A nanobody against the Burkholderiales DUF3024 domain-containing protein

The starting design was a 122-residue nanobody that set its CDR loops against strands, a helix and adjoining loops of a DUF3024 domain-containing protein from Burkholderiales. Every structure and binding outcome here was computed rather than measured.

Target sequence: MMRPTTRLGGHDLRDGVRGPHDAWPDDGPVADFTQHRIERALRDRVRYRYVRPRVEREPDGYRIESPCCSRNVDPDGGVIDIARLARDESGLWRLHARDHATRRWVEQCASRDLTALLDILCADAARVFWP

Starting binder: EVQLLESGGGEVQPGGSLRLSCAASGSPFVYWDMSWYRQAPGKQREWVSTITYLGEPKYAESVKGRFTISRDNAKNTLYLQMSSLRAEDTAVYYCARGIIENDSPRGEPDYWGQGTLVTVKP

Backbone model:
């Protein structure tokens, strides 16, 4: 096995540890690369930039929620649902928007390319995700 | 729920023109990749044209130069302008919503219209 060389400065290099945490980053209890990918993509959203959306894991995907910036949807400024991404067994992702009036998820589009769906969500050209 | 309704079919002489329309409802049309397919009697349904949600058109070789696909997102309507029609264009034409990636076997359209008949008289 390759040995750690010097460092890279005074950084704490603990390569070679093979415990239960070696397959995943040793920085936290959740090593969900898709969740992190969604969180990173949300930085490019064109709206809601002064609040921090959250990505919540669900059995078949992810739900995006945010403090509300619309007085018409939640005048108290509470947390609202923004979008839901669900992946089926075939690897197809479906992107849903929240219809706040009916409190239902409404599928908007589908793709095997998660990046394409995240671009749609962040641009929100039809203003259906970020009220 | 997504609904698609075609119109504009009919009879036309060879060399003539028709414009097909597809009215869409159920969610924002702007996010949809939209396609036209056709099925002639006794034949398999075949892809004719796609326009992506970004407006990029694509055509089957057999119709390139004669057909023009377009969309009007404000009216939730897909169009197919057909020109220089030939007898082999006779078919039922279907409007379809596809998944965004393309028309691979796993990306087959997930919503279809009822179809509109185009007949090019011999």
């Amino acid at each position: 096995m390759m040995r750690p060389t010097t460092r890279l400065g005074g950084h704490d290099l603990r390569d070679g540890v093979r415990g239960p945490h070696d397959a995943w980053p040793d920085d936290g209890p959740v090593a969900d690369f898709t969740q992190h990918r969604i969180e990173r993509a949300l930085r490019d959203r064109v709206r809601y930039r002064y609040v921090r959306p959250r990505v919540e894991r669900e059995p078949d995907g992810y739900r995006i929620e945010s403090p509300c910036c619309s007085r018409n949807v939640d005048p108290d400024g509470g947390v609202i649902d923004i979008a839901r991404l669900a992946r089926d067994e075939s690897g197809l992702w479906r992107l849903h928007a929240r219809d706040h009036a009916t409190r239902r998820w409404v599928e908007q589009c589908a793709s095997r390319d998660l990046t394409a769906l995240l671009d749609i969500l962040c641009a929100d050209a039809a203003r259906v995700f970020w009220p | 729920e997504v609904q698609l309704l075609e119109s504009g079919g009919g009879e036309v002489q060879p060399g003539g023109s028709l414009r097909l329309s597809c009215a869409a409802s159920g969610s924002p049309f702007v996010y949809w990749d939209m396609s036209w397919y056709r099925q002639a009697p006794g034949k398999q349904r075949e892809w004719v044209s796609t326009i992506t949600y970004l407006g990029e058109p694509k055509y089957a070789e057999s119709v390139k130069g004669r057909f023009t696909i377009s969309r009007d997102n404000a009216k939730n309507t897909l169009y197919l302008q057909m020109s220089s029609l030939r007898a082999e264009d006779t078919a039922v034409y279907y409007c379809a919503r596809g998944i965004i990636e393309n028309d691979s076997p796993r990306g087959e359209p997930d919503y279809w219209g009822q179809g509109t008949l185009v007949t090019v008289k011999p």

Numbering is sequential along each chain, not by an antibody scheme. In the binder's CDR1, P28 lay against target Q108 and V128, and W32 hydrogen-bonded to the Q108 backbone. Binder Y31 sat among target C109, I120, A126 and F129, bonding to the backbone of A125 and A126. Y53 in CDR2 rested on target I120. In CDR3, I99 covered target L92 and A110, while I100 touched target C109 and paired with the A110 backbone. Binder R97 formed a salt bridge with target E107, with binder D110 nearby.

With E101L and D110S engineered into CDR3, the target was predicted to find the binder a far looser partner. Binder E101 had only grazed target R112, and D110 had held a like charge near target E107. Removing that charge might have seemed helpful, but the mutant could not be placed reliably, and neither mutation could be blamed alone.

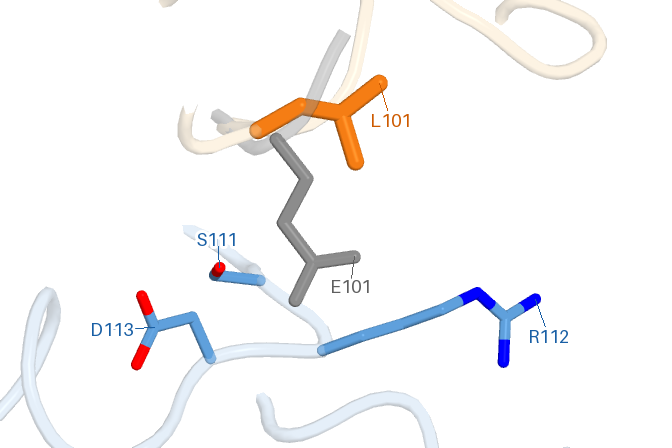
E101L beside target S111, R112 and D113, with the old side chain gray, the new one orange and target residues blue. In every panel, a dashed line is a polar contact in that particular model; the text goes by what most predictions agree on, which may be fewer bonds.

After Y31R in CDR1, the binder was expected to bind more loosely than the start. Tyrosine had occupied a largely nonpolar patch around target C109, I120 and F129, which probably suited a flexible, charged arginine poorly. No dependable pose emerged.

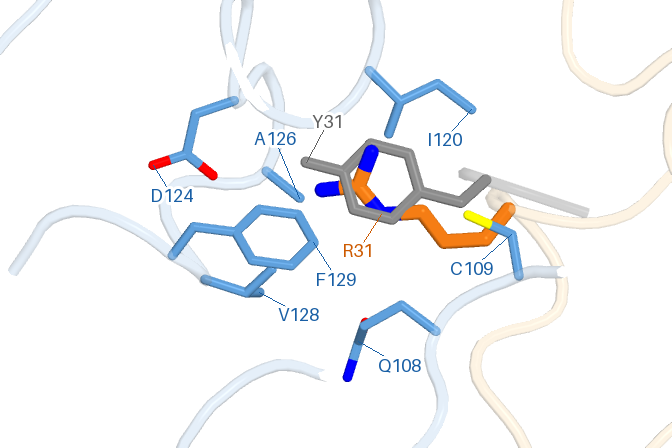
Y31R with target C109, I120, D124 and F129.

For V30L in CDR1, predicted affinity improved greatly over the start, making this the best design so far. Leucine, like valine, only brushed target A126, but its neighbors shifted. Binder W32 gained packing against target E107 and Q108, while Y31 gained Q108 and lost its packing with A126 and F129 and its bond to A125. The larger side chain may have helped by reseating the loop toward the strand.

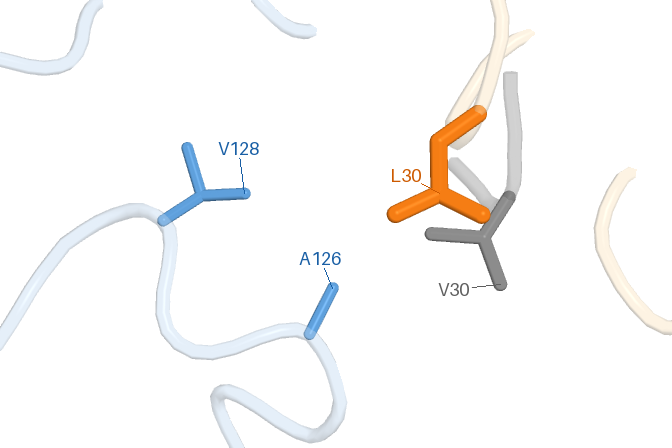
V30L near target A126 and V128.

Putting P28A into this design made it a looser predicted partner. Proline in CDR1 had touched target V106 and Q108, whereas alanine reached only Q108. Binder Y31 regained its bond to target A125, but that apparently did not make up for the ring's packing or rigidity.

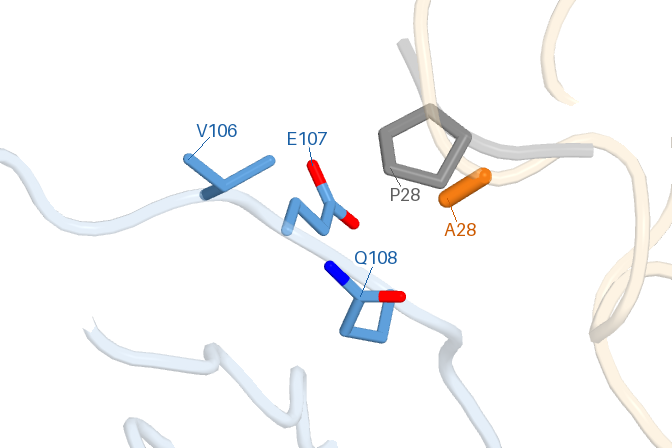
P28A beside target V106, E107 and Q108.

After E108D in CDR3, modelled binding was weaker than with V30L alone. Both acids formed a salt bridge with target R112, and binder L30 even settled against target A126. The shorter aspartate may have strained the bridge, but the contacts gave no clear explanation.

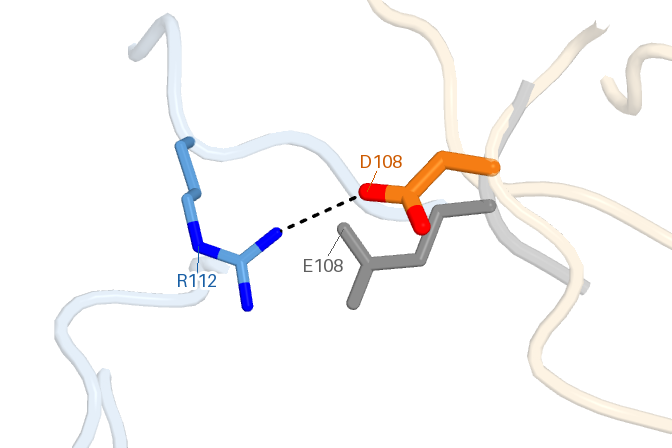
E108D with target R112.

For I100Q with E101D in CDR3, computed affinity improved, and both joined V30L in the best design so far. Glutamine kept the hydrogen bonds from position 100 to target A110 and S111, which used the binder's backbone. Aspartate gave up glutamate's faint touch on target R112. These contacts neither explained the gain nor showed which mutation supplied it.

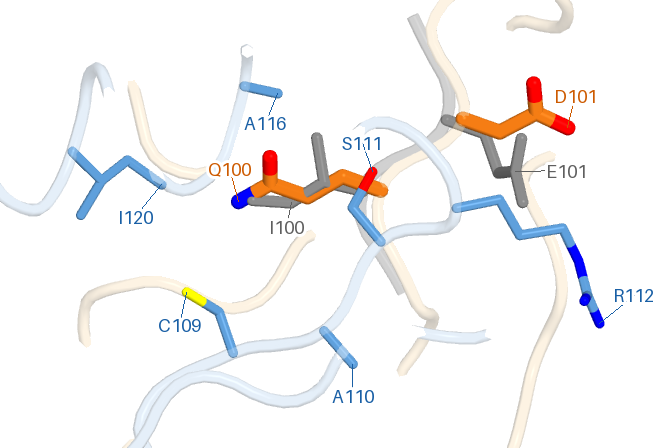
I100Q and E101D near target A110, S111 and R112.

With Y31N in CDR1 and I99L in CDR3, the target was expected to find this binder a looser partner. Asparagine stayed against target Q108 and C109 and hydrogen-bonded to Q108, but no longer reached I120. Leucine preserved isoleucine's contacts with target L92 and A110. Elsewhere, binder L30, Q100 and N102 gained packing on target A126, I120 and A116 respectively, while binder P28 left Q108. Losing the aromatic ring was a plausible cost, although the two mutations were not separated.

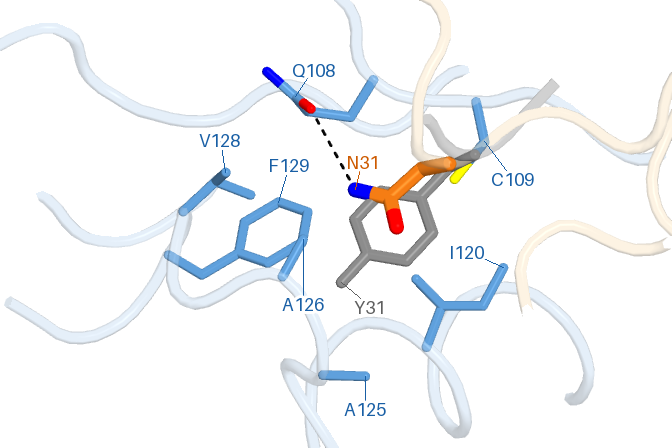
Y31N among target Q108, C109 and I120.

After Y31W, the binder was predicted to bind far more loosely than the best design so far. Tyrosine had fitted against target Q108, C109 and I120, but the tryptophan mutant had no trustworthy placement. Its larger double ring may have been hard to accommodate.

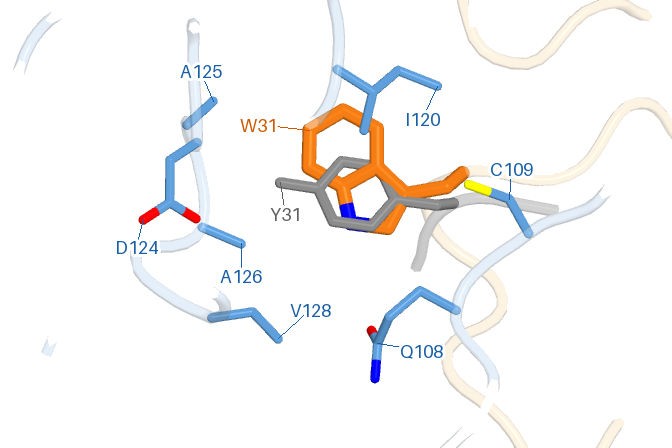
Y31W with target Q108, C109, I120 and D124.

For G98A in CDR3, predicted affinity rose, and the mutation was carried into the best design so far. Glycine had made no lasting contact, and alanine just reached target A110. Around it, binder R97 recovered its salt bridge with target E107, I99 gained target S111, and Y31 regained target F129. Alanine restricts the backbone more than glycine, so it may have steadied CDR3 in a useful shape.

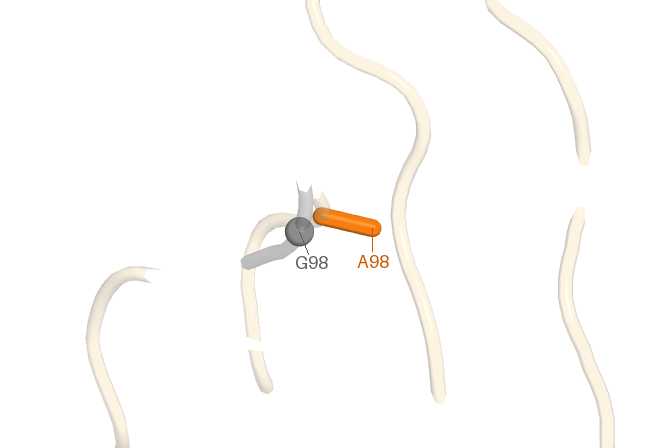
G98A, with no target residue close enough to be drawn.

Engineering Y31W into the design that now carried A98 gave the target a far looser partner in the prediction. Tryptophan kept target Q108, C109 and I120 but lost tyrosine's packing with V128 and F129 and its hydrogen bond to D124. The bridge from binder R97 to target E107 also went. The site seemed to reward tyrosine's shape and hydroxyl more than aromatic bulk.

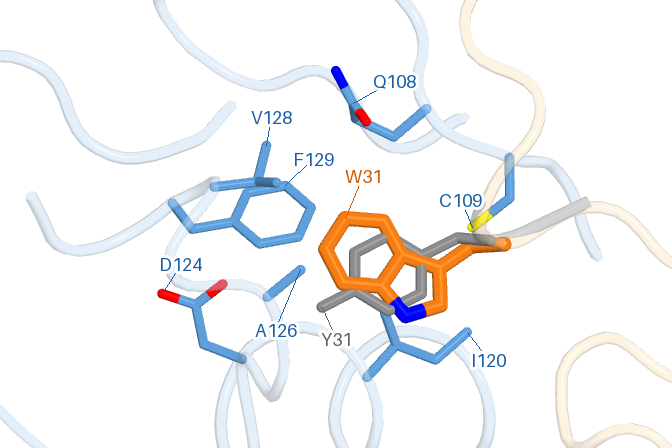
Y31W among target I120, D124, V128 and F129.

After Y31P, binding was computed to be far weaker than for the best design so far, and the binder's position was uncertain. Proline had neither the aromatic ring that lay among target C109, I120 and F129 nor a hydroxyl to offer D124. It may also have distorted CDR1.

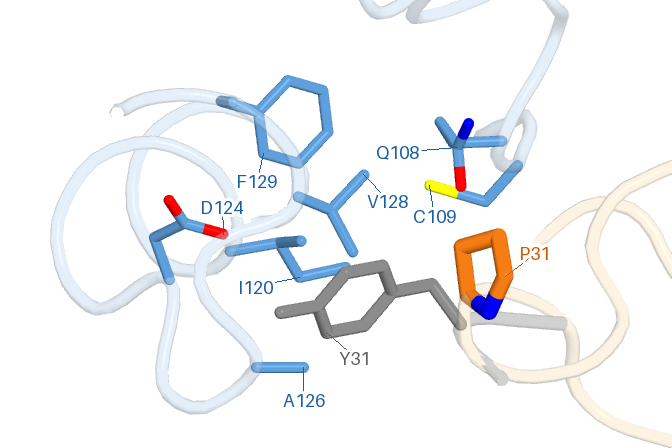
Y31P laid onto the earlier design's pose, with target C109, I120, D124 and F129.

For the reversion Q100I, predicted affinity was about unchanged, and Q100 stayed. Isoleucine kept the backbone bonds to target A110 and S111 and gained packing on C109, but lost packing on S111 and a backbone bond to R112. Binder R97 also lost its bridge to target E107, and N102 its packing on target D113. The position tolerated either residue, hinting that E101D had mattered in the earlier pair, though that gain came before G98A.

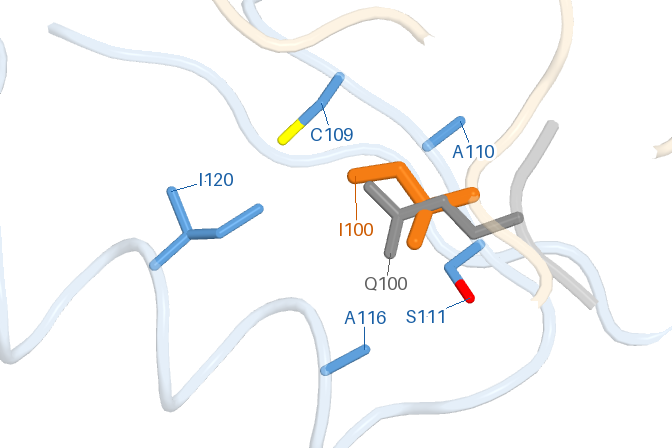
Q100I beside target C109, A110 and S111.

With W32V in CDR1 and D101Y in CDR3, the binder became a far looser predicted partner. Tryptophan had stretched along target E107 through A110 and bonded to the Q108 backbone, whereas valine touched only C109. Aspartate had rested on target R112, while tyrosine merely skimmed R112 and A116. Binder Y31 left target Q108 and C109 for bonds to the A125 and A126 backbone, S27 gained a bond to the target E107 backbone, and Q100 lost its packing on target S111. Uncovering the strand probably hurt, but D101Y could also have contributed.

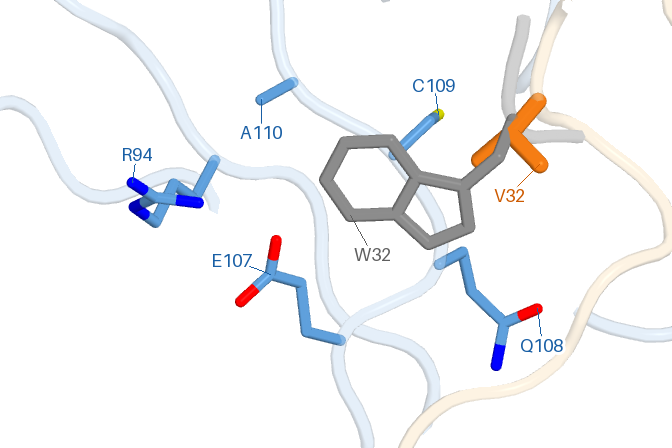
W32V along target E107, Q108, C109 and A110.

After P28K in CDR1 and Q100S in CDR3, the binder was expected to bind far more loosely than the best design so far. Proline had covered target V106 and Q108, and glutamine had lain along target A110 to R112. Lysine might have loosened CDR1, and serine offered less packing surface, but with no reliable pose and two mutations, the cause remained open.

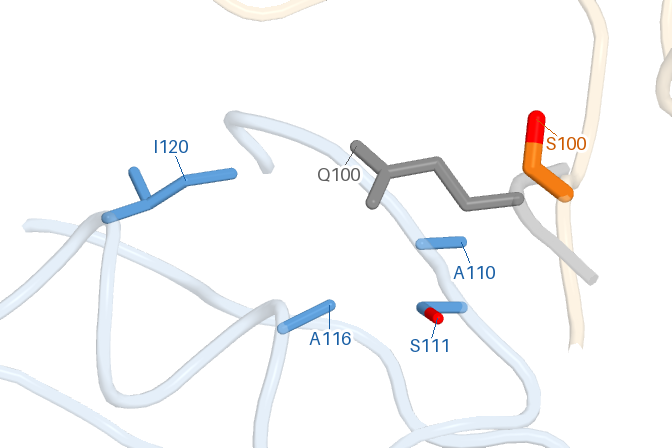
Q100S laid onto the earlier design's pose, with target A110, S111, A116 and I120.

For D101M, modelled affinity fell below that of the best design so far. Methionine made only glancing contact with target R112, where aspartate had packed. The salt bridges from binder R97 to target E107 and from binder D110 to target R94 also disappeared. A short acid probably suited the neighboring arginine better and may have helped position CDR3.

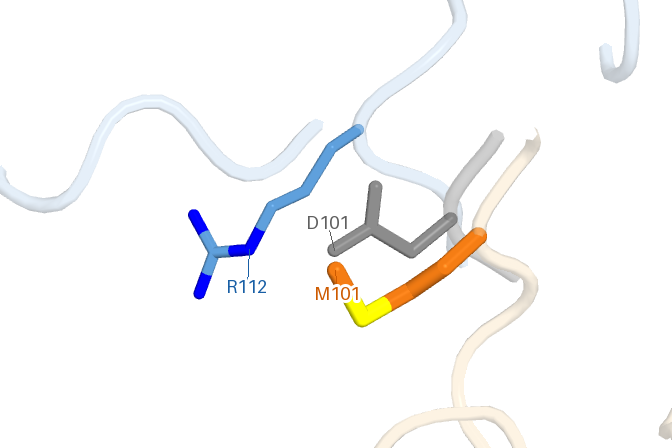
D101M beside target R112.

With Y53F in CDR2, the target was predicted to find the binder a looser partner. Both rings lay against target I120, but binder R97 lost its bridge to target E107. The mutation removed only a hydroxyl, and the local contacts did not reveal why that mattered.

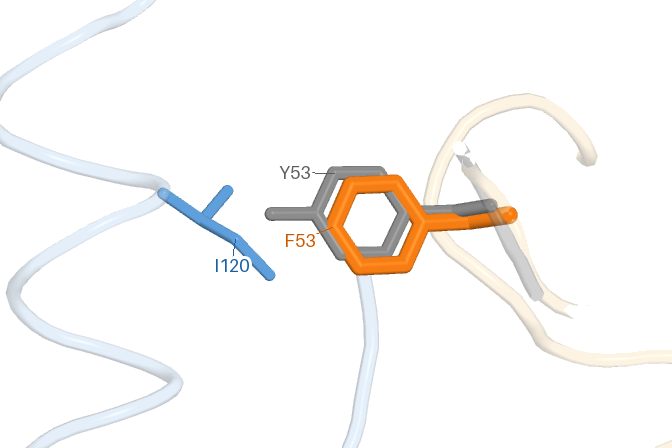
Y53F with target I120.

After Y31R was made in the design carrying A98, computed binding was far weaker, and no convincing pose remained. Tyrosine had joined packing on target I120, V128 and F129 to a hydrogen bond with D124. Arginine could in principle pair with that acid, but presumably fitted the nonpolar surroundings badly.

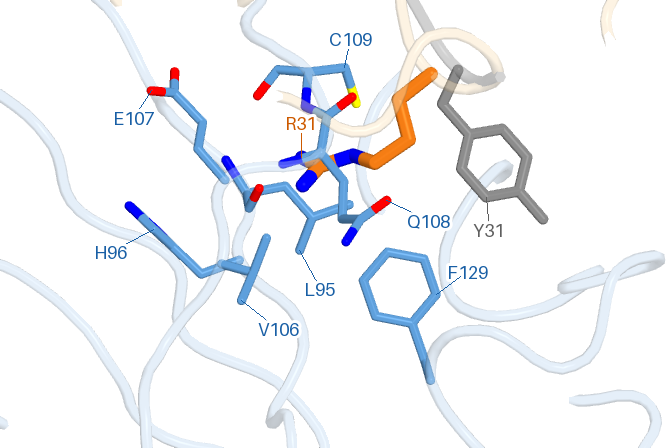
Y31R laid onto the earlier design's pose, with target Q108, C109 and F129.

The best design overall carried V30L, G98A, I100Q and E101D. It had a confidently modelled interface and was predicted to bind far better than the start.

Final binder: EVQLLESGGGEVQPGGSLRLSCAASGSPFLYWDMSWYRQAPGKQREWVSTITYLGEPKYAESVKGRFTISRDNAKNTLYLQMSSLRAEDTAVYYCARAIQDNDSPRGEPDYWGQGTLVTVKP

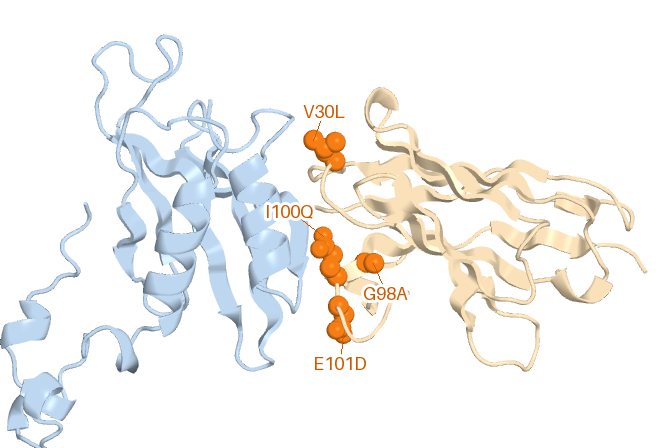
The final complex, with the target pale blue, the binder pale orange and side chains that differ from the start as orange spheres.

The predictions favored a binder that covered the target's V106 to S111 strand and the nonpolar patch beside it. In CDR1, that meant proline at 28, probably tryptophan at 32, and most clearly tyrosine at 31, reaching target I120, V128, F129 and D124. Tyrosine was also preferred to phenylalanine at binder position 53. Leucine at 30 and alanine at 98 were favored despite scant contact, apparently as supports for their loops.

In CDR3, the favored design placed nonpolar I99 on target L92 and A110 and bonded the backbone of position 100, where glutamine or isoleucine served, to the strand. It set binder D101 and E108 beside target R112, binder R97 against target E107, and binder D110 against target R94. The predictions argued against shortening binder E108, putting a large uncharged residue at 101, trimming the CDR1 rings and, most consistently, replacing Y31.